Fitting a minibinder to a bacterial tail protein

This site on the target, a bacterial tail protein, posed two chemical problems at once. An exposed strand edge needed backbone hydrogen-bond partners, while the neighboring surface mixed leucines, prolines and aromatic rings with acidic side chains, which are costly to bury unpaired. The 72-residue binder met it with one strand and two helices.

Target sequence: MGVKLGLDAVIKFKAGGQAGGGSWTEMPNVRDVTLNLEGSEADATRRGSGGWRAVLLAIQDAAVEFEMVWDTADAGFAAMRDSFLNREMVGLQVLDANDGEGLQADFQVMSFTRNEPLEEVITVSVTAKPTYSATPPSWIEPEGGGGGGGGS

Starting binder: SRPFSLNVPLREAFPAAKVLMKEFEREYGREYAELAAGSPSGEPTEEQHRRLWERLLNKAFASAILTLLAQQ

Structure prediction before any mutation:
């Protein structure tokens, strides 16, 4: 309804990771982008934390989850599928607009689940977790409407 | 073990995610430089770098959740 309420994050990818030689490419038809955080009491206890309060501080896994259209001809679809099947890292930018700001990191696709809703477009649910890389995660700043910046 | 899970629409988390990543970038850069300065090769070992990466990333994500909860 409102502009912000009707917009999801924009996701761009780079096969091979942030340090790959190619360009960042937008994945079309991405929606329902969420941040998922998980933790475990057992791991917190093993790291010397005491009691049940340590459980709230033992966040073990973070992930970006999203839905995209099942389109075997799309390069972004293929990159997510191949990251999952071949356990290859992929660079992702998760942005608030096409030329906006957001998270950039190397990710590993951890799940790739086909959804076949009745009489609707087939989609895939993707879960991607940040993965170790020599190139650290960063926050991407917006470039703006072409002001007198960067090129000067 | 007692697992827990939180799931937040990312557009609602963007203010916290920005804080998280800016803090991560600052702390990562400082601690990386310290490890590099203490290393004969001028670079951290892979193990040192991996542990730094994991510790700071987990801290940054925990901070994002706490920030969202504080906005209640």
């Amino acid at each position: 309804m409102g502009v912000k309420l009707g917009l999801d994050a924009v996701i761009k990818f780079k096969a091979g990771g942030q340090a790959g030689g190619g360009s960042w490419t937008e994945m079309p038809n991405v929606r329902d982008v969420t941040l998922n955080l998980e933790g475990s009491e057992a791991d917190a206890t093993r790291r010397g934390s005491g009691g049940w309060r340590a459980v709230l501080l033992a966040i073990q896994d973070a992930a970006v989850e999203f839905e995209m259209v099942w389109d075997t001809a799309d390069a972004g679809f293929a990159a997510m599928r191949d990251s999952f099947l071949n356990r290859e890292m992929v660079g992702l930018q998760v942005l608030d607009a096409n030329d906006g700001e957001g998270l950039q990191a190397d990710f590993q696709v951890m799940s790739f689940t086909r959804n076949e809703p009745l009489e609707e477009v087939i989609t895939v649910s993707v879960t991607a977790k940040p993965t170790y890389s020599a190139t650290p995660p960063s926050w991407i700043e917006p470039e703006g409407g072409g002001g007198g910046g960067g090129g000067s | 073990s007692r697992p827990f899970s939180l799931n937040v629409p990312l557009r609602e988390a963007f203010p916290a995610a920005k804080v998280l990543m800016k803090e991560f970038e600052r702390e990562y850069g400082r601690e990386y430089a310290e490890l590099a300065a203490g290393s004969p090769s001028g670079e951290p070992t892979e193990e040192q770098h991996r542990r730094l990466w994991e510790r700071l990333l987990n801290k940054a994500f925990a901070s994002a959740i706490l920030t969202l909860l504080a906005q209640q």

All structures and outcomes here are computed predictions, plausible but untested by experiment. Each variant was built on the best design so far, called the template. Edited residues belong to the binder, and the partners they touch belong to the target.

1. His49→Glu changed a second-helix residue that hydrogen-bonded to target Tyr132 and lay against it and Ala134. The variant was predicted to be far worse than the template. It had no reliable bound arrangement, so the cause is uncertain, but a carboxylate may have been hard to desolvate against this loop.

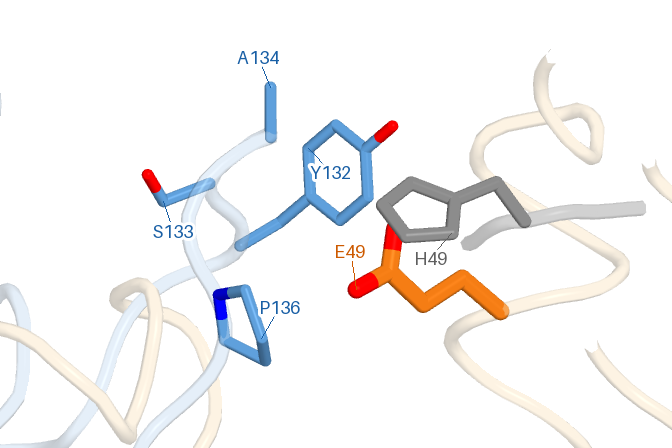
His49→Glu overlaid on the template's pose near target Tyr132 and Ala134, with the old side chain gray, the new one orange and target residues blue. Only one of the repeated predictions is pictured each time, with dashes for its possible hydrogen bonds; a bond that most other predictions lack is treated as absent in the text.

2. Arg50→Trp replaced the next residue, which also rested on target Tyr132. In the model it underperformed the template by a wide margin. The binder could not be placed with confidence; perhaps a rigid indole did not fit where flexible arginine had.

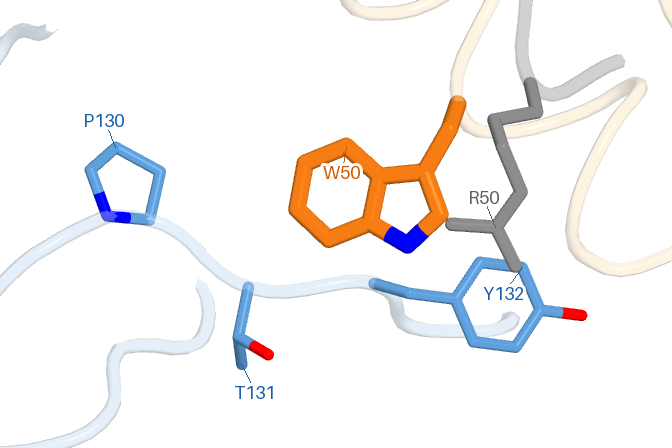
Arg50→Trp beside target Pro130, Thr131 and Tyr132.

3. Ser5→Arg/Leu6→Phe altered the strand, where Ser5 hydrogen-bonded to target Asn36 and Leu6 paired its backbone with Leu37. The predicted effect on binding was unfavorable. Phe6 kept the pairing, while Arg5 traded the Asn36 bond for salt bridges to Glu38 and Glu65. Exposed salt bridges often repay little, though either edit could have caused the decline.

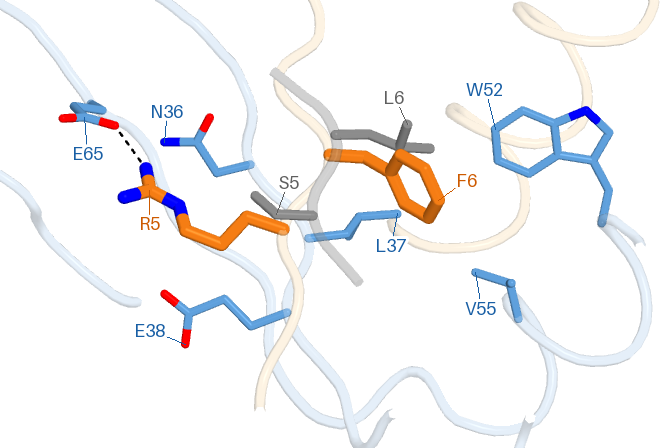
Ser5→Arg/Leu6→Phe near target Asn36, Leu37, Glu38 and Glu65.

4. Glu46→Leu changed a second-helix residue that only grazed target Tyr132. The variant was expected to fall short of the template. Leucine settled against the ring, but binder Ser1 lost Ala42 and binder Phe61 shifted from Leu35 to Ile59, which may have outweighed the local gain.

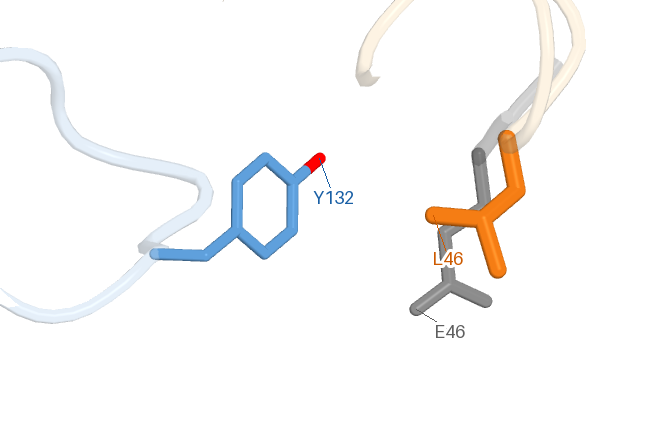
Glu46→Leu next to target Tyr132.

5. Met21→Trp enlarged a first-helix residue nestled among target Leu103, Pro137, Ser138 and Trp139. The computed result was worse than the template. Tryptophan kept those partners, but binder Phe24 lost Pro137. Despite new contacts elsewhere, the extra bulk probably disturbed the seating of the helix.

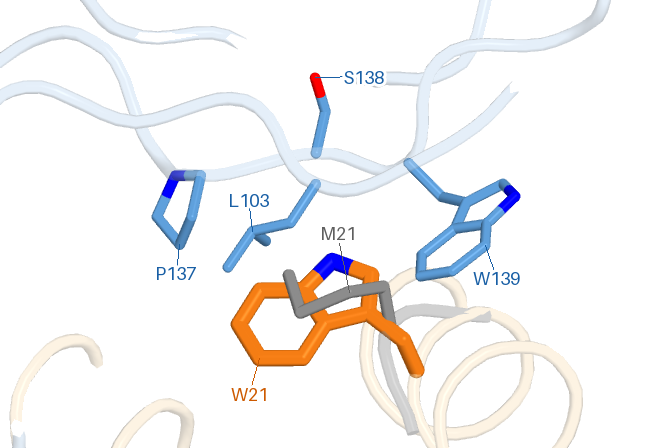
Met21→Trp among target Leu103, Pro137, Ser138 and Trp139.

6. Phe14→Asn removed a first-helix ring that touched target Leu95, Asp96 and Trp139. It was predicted to underperform the template badly. No dependable complex emerged, possibly because a polar amide was poorly satisfied between Leu95 and Trp139.

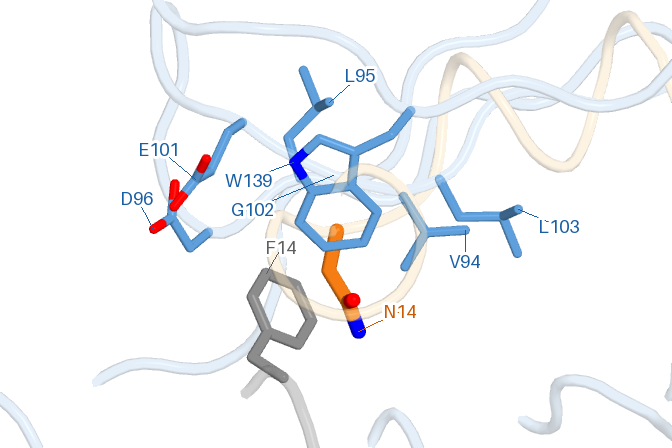
Phe14→Asn overlaid on the template's pose near target Leu95, Asp96 and Trp139.

7. Phe14→Ala/Leu66→Arg removed the same ring and replaced a second-helix leucine that had no lasting target contact. The modelled effect on binding was strongly favorable, and this variant became the template. Ala14 only brushed Trp139, while Arg66 lay against target Leu57. Binder Phe4 moved from Ile59 to that same leucine, and binder Leu10 gained Ala9. The ring at 14 was evidently dispensable in this setting, but neither edit was tested alone.

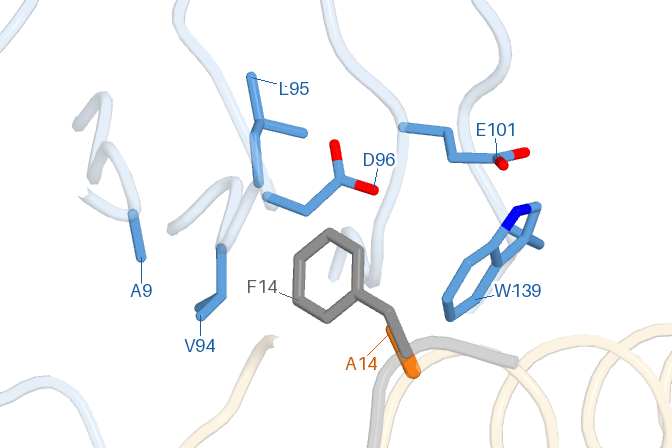
Phe14→Ala near target Leu95, Asp96 and Trp139.

8. Phe4→Val/Ser5→Thr put branched residues in the strand. Phe4 had paired with target Gly39 and covered it, Ser40 and Leu57, while Ser5 bonded to Asn36. The variant was expected to fall far short of the template. Backbone pairing survived, but the new side chains met Glu41 and Glu38 instead. Losing the aromatic cover was a plausible cause, as was losing the Asn36 bond.

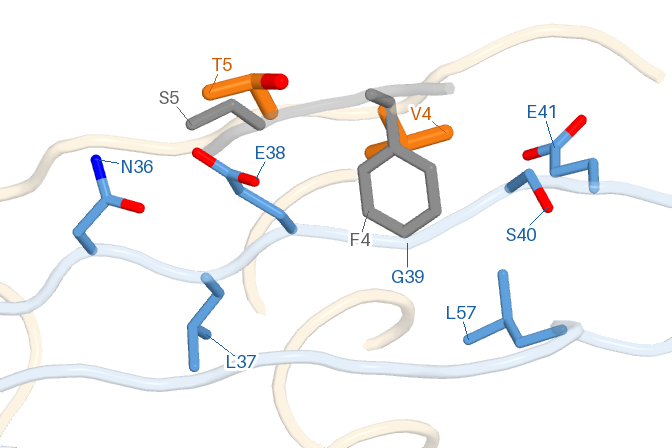
Phe4→Val/Ser5→Thr along target Asn36 to Glu41, with Leu57.

9. Lys18→Val/Glu25→Met removed two charges from the first helix. Lys18 had rested on target Trp139 and formed salt bridges with Glu101 and Glu141; Glu25 had touched Ser138 and hydrogen-bonded to the Trp139 backbone. The prediction was far worse than for the template. No trustworthy pose resulted. Neither replacement could supply those polar interactions, a likely reason, although their shares are unknown.

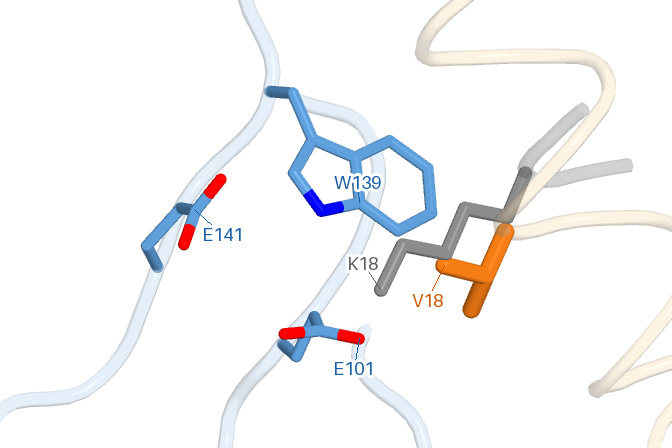
Lys18→Val near target Glu101, Trp139 and Glu141.

10. Leu6→Tyr/Glu25→Leu changed the strand residue paired with target Leu37 and the glutamate bonded to the Trp139 backbone. In the model it greatly underperformed the template. Its placement was uncertain. Leucine's side chain cannot accept a hydrogen bond, which again cast suspicion on position 25, but an aromatic at 6 had also figured in variant 3.

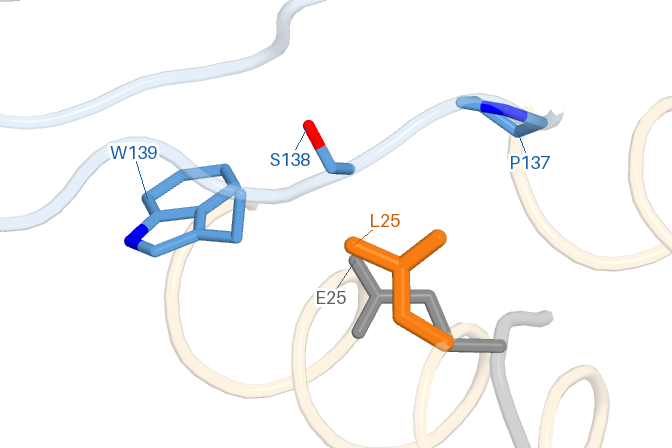
Glu25→Leu beside target Pro137, Ser138 and Trp139.

11. Arg66→Met replaced the arginine lying on target Leu57. The predicted effect on binding was strongly unfavorable. The model found no convincing complex. This suggested that arginine had contributed to variant 7 and offered more than a long, flexible chain, though the leucine contact did not explain why.

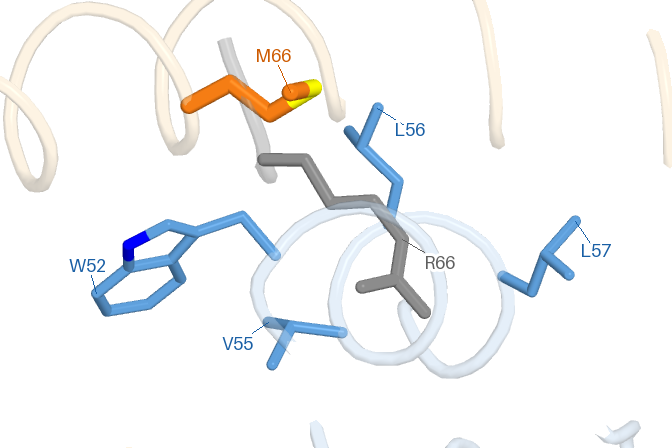
Arg66→Met near target Trp52, Val55 and Leu57.

12. Leu20→Ala shortened a first-helix residue with no persistent target contact. The variant was expected to surpass the template, and it was carried forward. Alanine made no such contact either, so the interface offered no explanation. Its high helix propensity or altered packing within the binder may have helped.

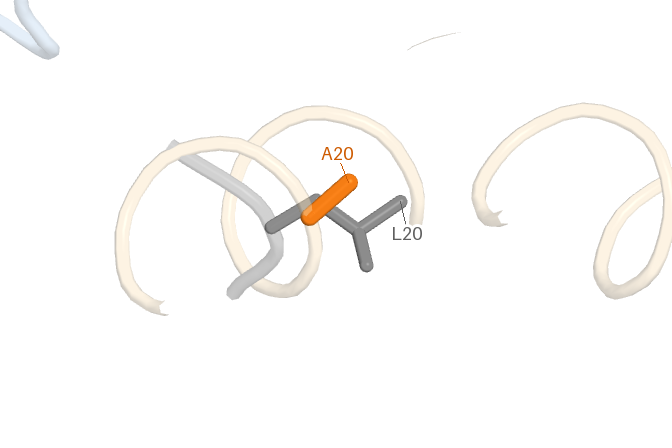
Leu20→Ala, with no target residue close enough to show.

13. Thr45→Ser/His49→Gln changed a loop residue without a stable target partner and the histidine touching target Tyr132 and Ala134. The computed result was roughly equivalent, so the template stayed. Ser45 remained uninvolved, while Gln49 lost Ala134 but kept both the packing and the hydrogen bond with Tyr132, apparently enough to stand in for histidine.

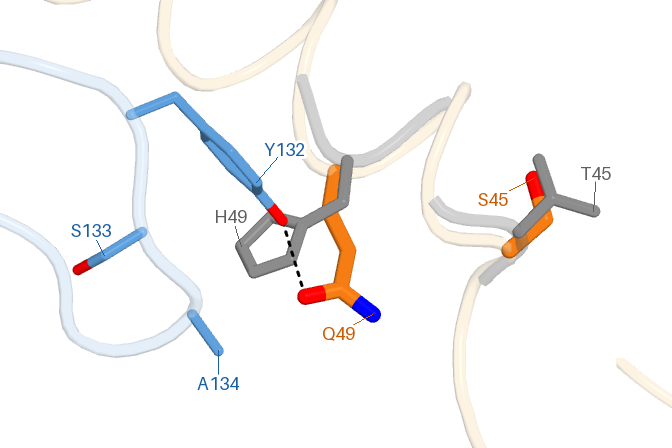
Thr45→Ser/His49→Gln with target Tyr132, Ser133 and Ala134.

14. Tyr28→Met replaced a first-helix ring resting on target Pro136. It was predicted to roughly match the template and was not kept. Methionine touched the same proline, suggesting that nonpolar contact was sufficient here.

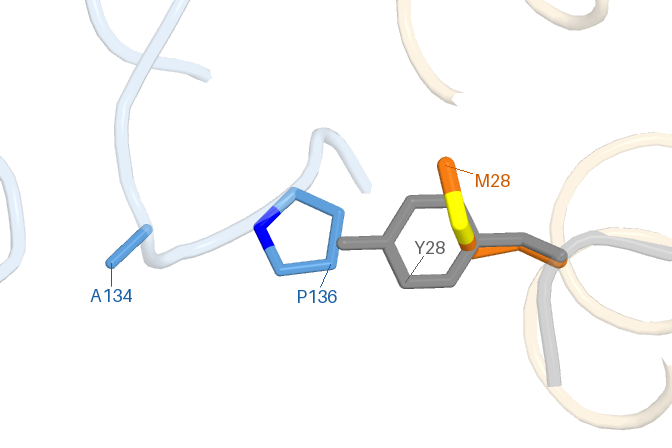
Tyr28→Met beside target Ala134 and Pro136.

15. Arg11→Met changed a first-helix residue that lay against target Leu7 and hydrogen-bonded to its backbone. The modelled effect on binding was about neutral, leaving the template unchanged. Methionine met Ala9 and Asp96 instead, perhaps offsetting the lost bond.

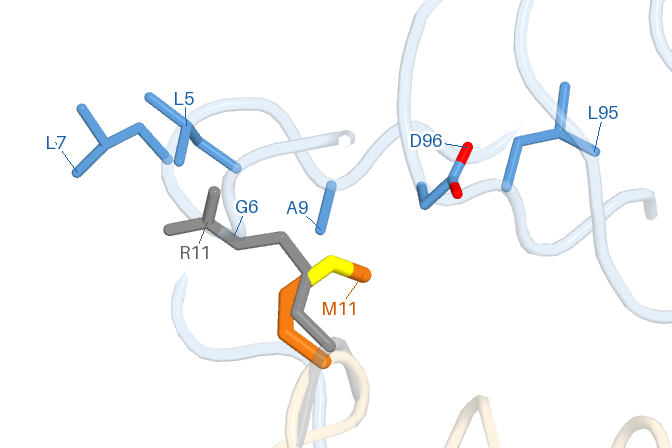
Arg11→Met near target Leu7, Ala9 and Asp96.

16. Lys18→Ile/Phe61→Leu replaced the lysine bridging target Glu101 and Glu141 and a second-helix ring touching Ala62. The variant was expected to fall well short of the template. Ile18 kept Trp139 but lost the salt bridges, Leu61 met Gln60, Asp61 and Ala62, and binder Leu10 lost its backbone bond to Val33. As in variant 9, the missing charge was a plausible but unisolated cause.

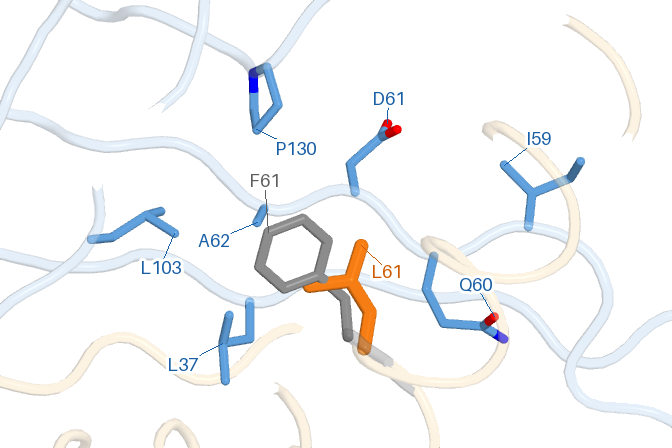
Phe61→Leu near target Leu37, Gln60, Asp61 and Ala62.

17. Ile65→Ala trimmed a second-helix residue packed against target Leu37 and Leu57. The variant was predicted to be better and became the template. Ala65 only skimmed those leucines and Ile59, while binder Leu69 now reached target Leu57. A small, helix-friendly residue probably let the helix sit more comfortably.

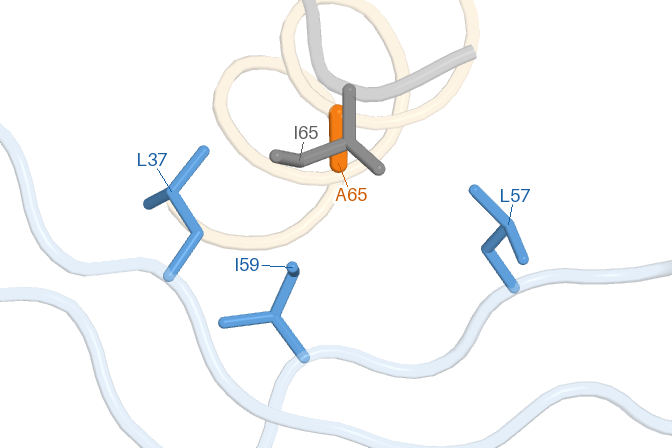
Ile65→Ala facing target Leu37, Leu57 and Ile59.

18. His49→Ser shortened the residue contacting target Tyr132 and Ala134. In the model it approximately matched the template, which was retained. Like glutamine, serine gave up Ala134 but still touched and hydrogen-bonded to Tyr132. Charge, more than size, therefore seemed to explain the glutamate result.

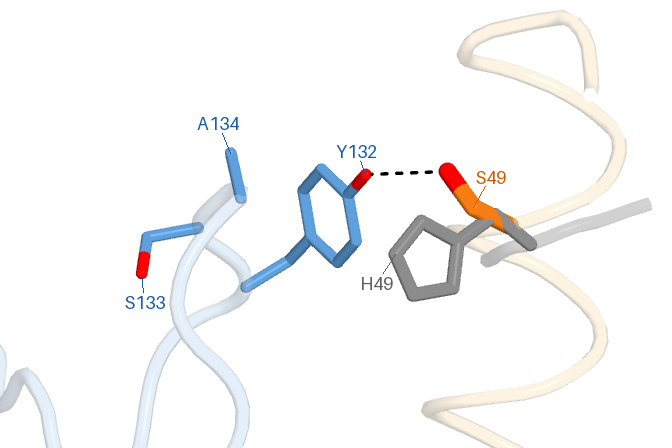
His49→Ser beside target Tyr132, Ser133 and Ala134.

19. Pro9→Trp changed the end of the strand, where proline made only glancing contact with target Val33 and Thr34. The predicted effect on binding was strongly unfavorable. Tryptophan leaned on Thr34, but binder Asn7 lost its packing there and binder Ala13 lost Leu35. Proline may have held the junction between strand and helix in shape.

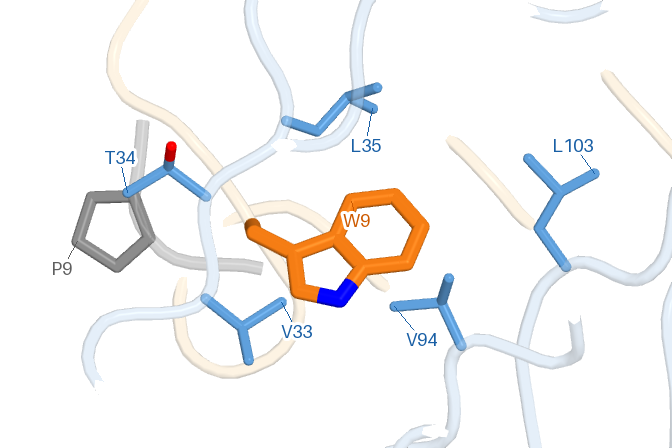
Pro9→Trp near target Val33, Thr34 and Leu35.

The best design overall was variant 17, carrying Phe14→Ala/Leu20→Ala/Ile65→Ala/Leu66→Arg. It was predicted to be far better than the start, with a confidently modelled interface.

Final binder: SRPFSLNVPLREAAPAAKVAMKEFEREYGREYAELAAGSPSGEPTEEQHRRLWERLLNKAFASAARTLLAQQ

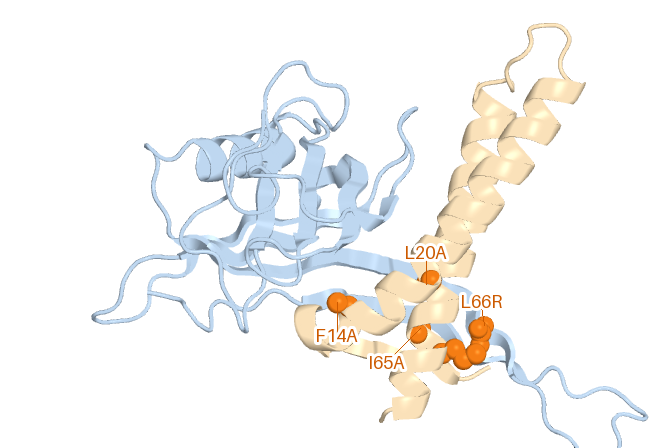
The whole final complex, with the target pale blue, the binder pale orange and side chains that differ from the start as orange spheres.

For this target, the predictions favor a binder whose backbone at positions 2, 4, 6, 8 and 10 pairs with target Glu41, Gly39, Leu37, Leu35 and Val33, with phenylalanine kept at 4 and proline at 9. On the binder's first helix they favor methionine at 21 and polar partners around target Trp139: Lys18 for the nearby glutamates and Glu25 for the backbone, although those two were only changed alongside other edits. On the second helix they favor an uncharged hydrogen-bonding residue at 49 and arginine at 50 against target Tyr132, plus arginine at 66. Binder Trp53 and Phe61 supplied aromatic packing around target Pro130.

Alanine was preferred at binder positions 20 and 65 and did well at 14 together with Arg66, while 11 and 28 tolerated methionine. The predictions argue against glutamate at 49, asparagine at 14, leucine at 46, methionine at 66 and tryptophan at 9, 21 or 50. Extra hydrophobic bulk was no dependable route to better predicted binding here.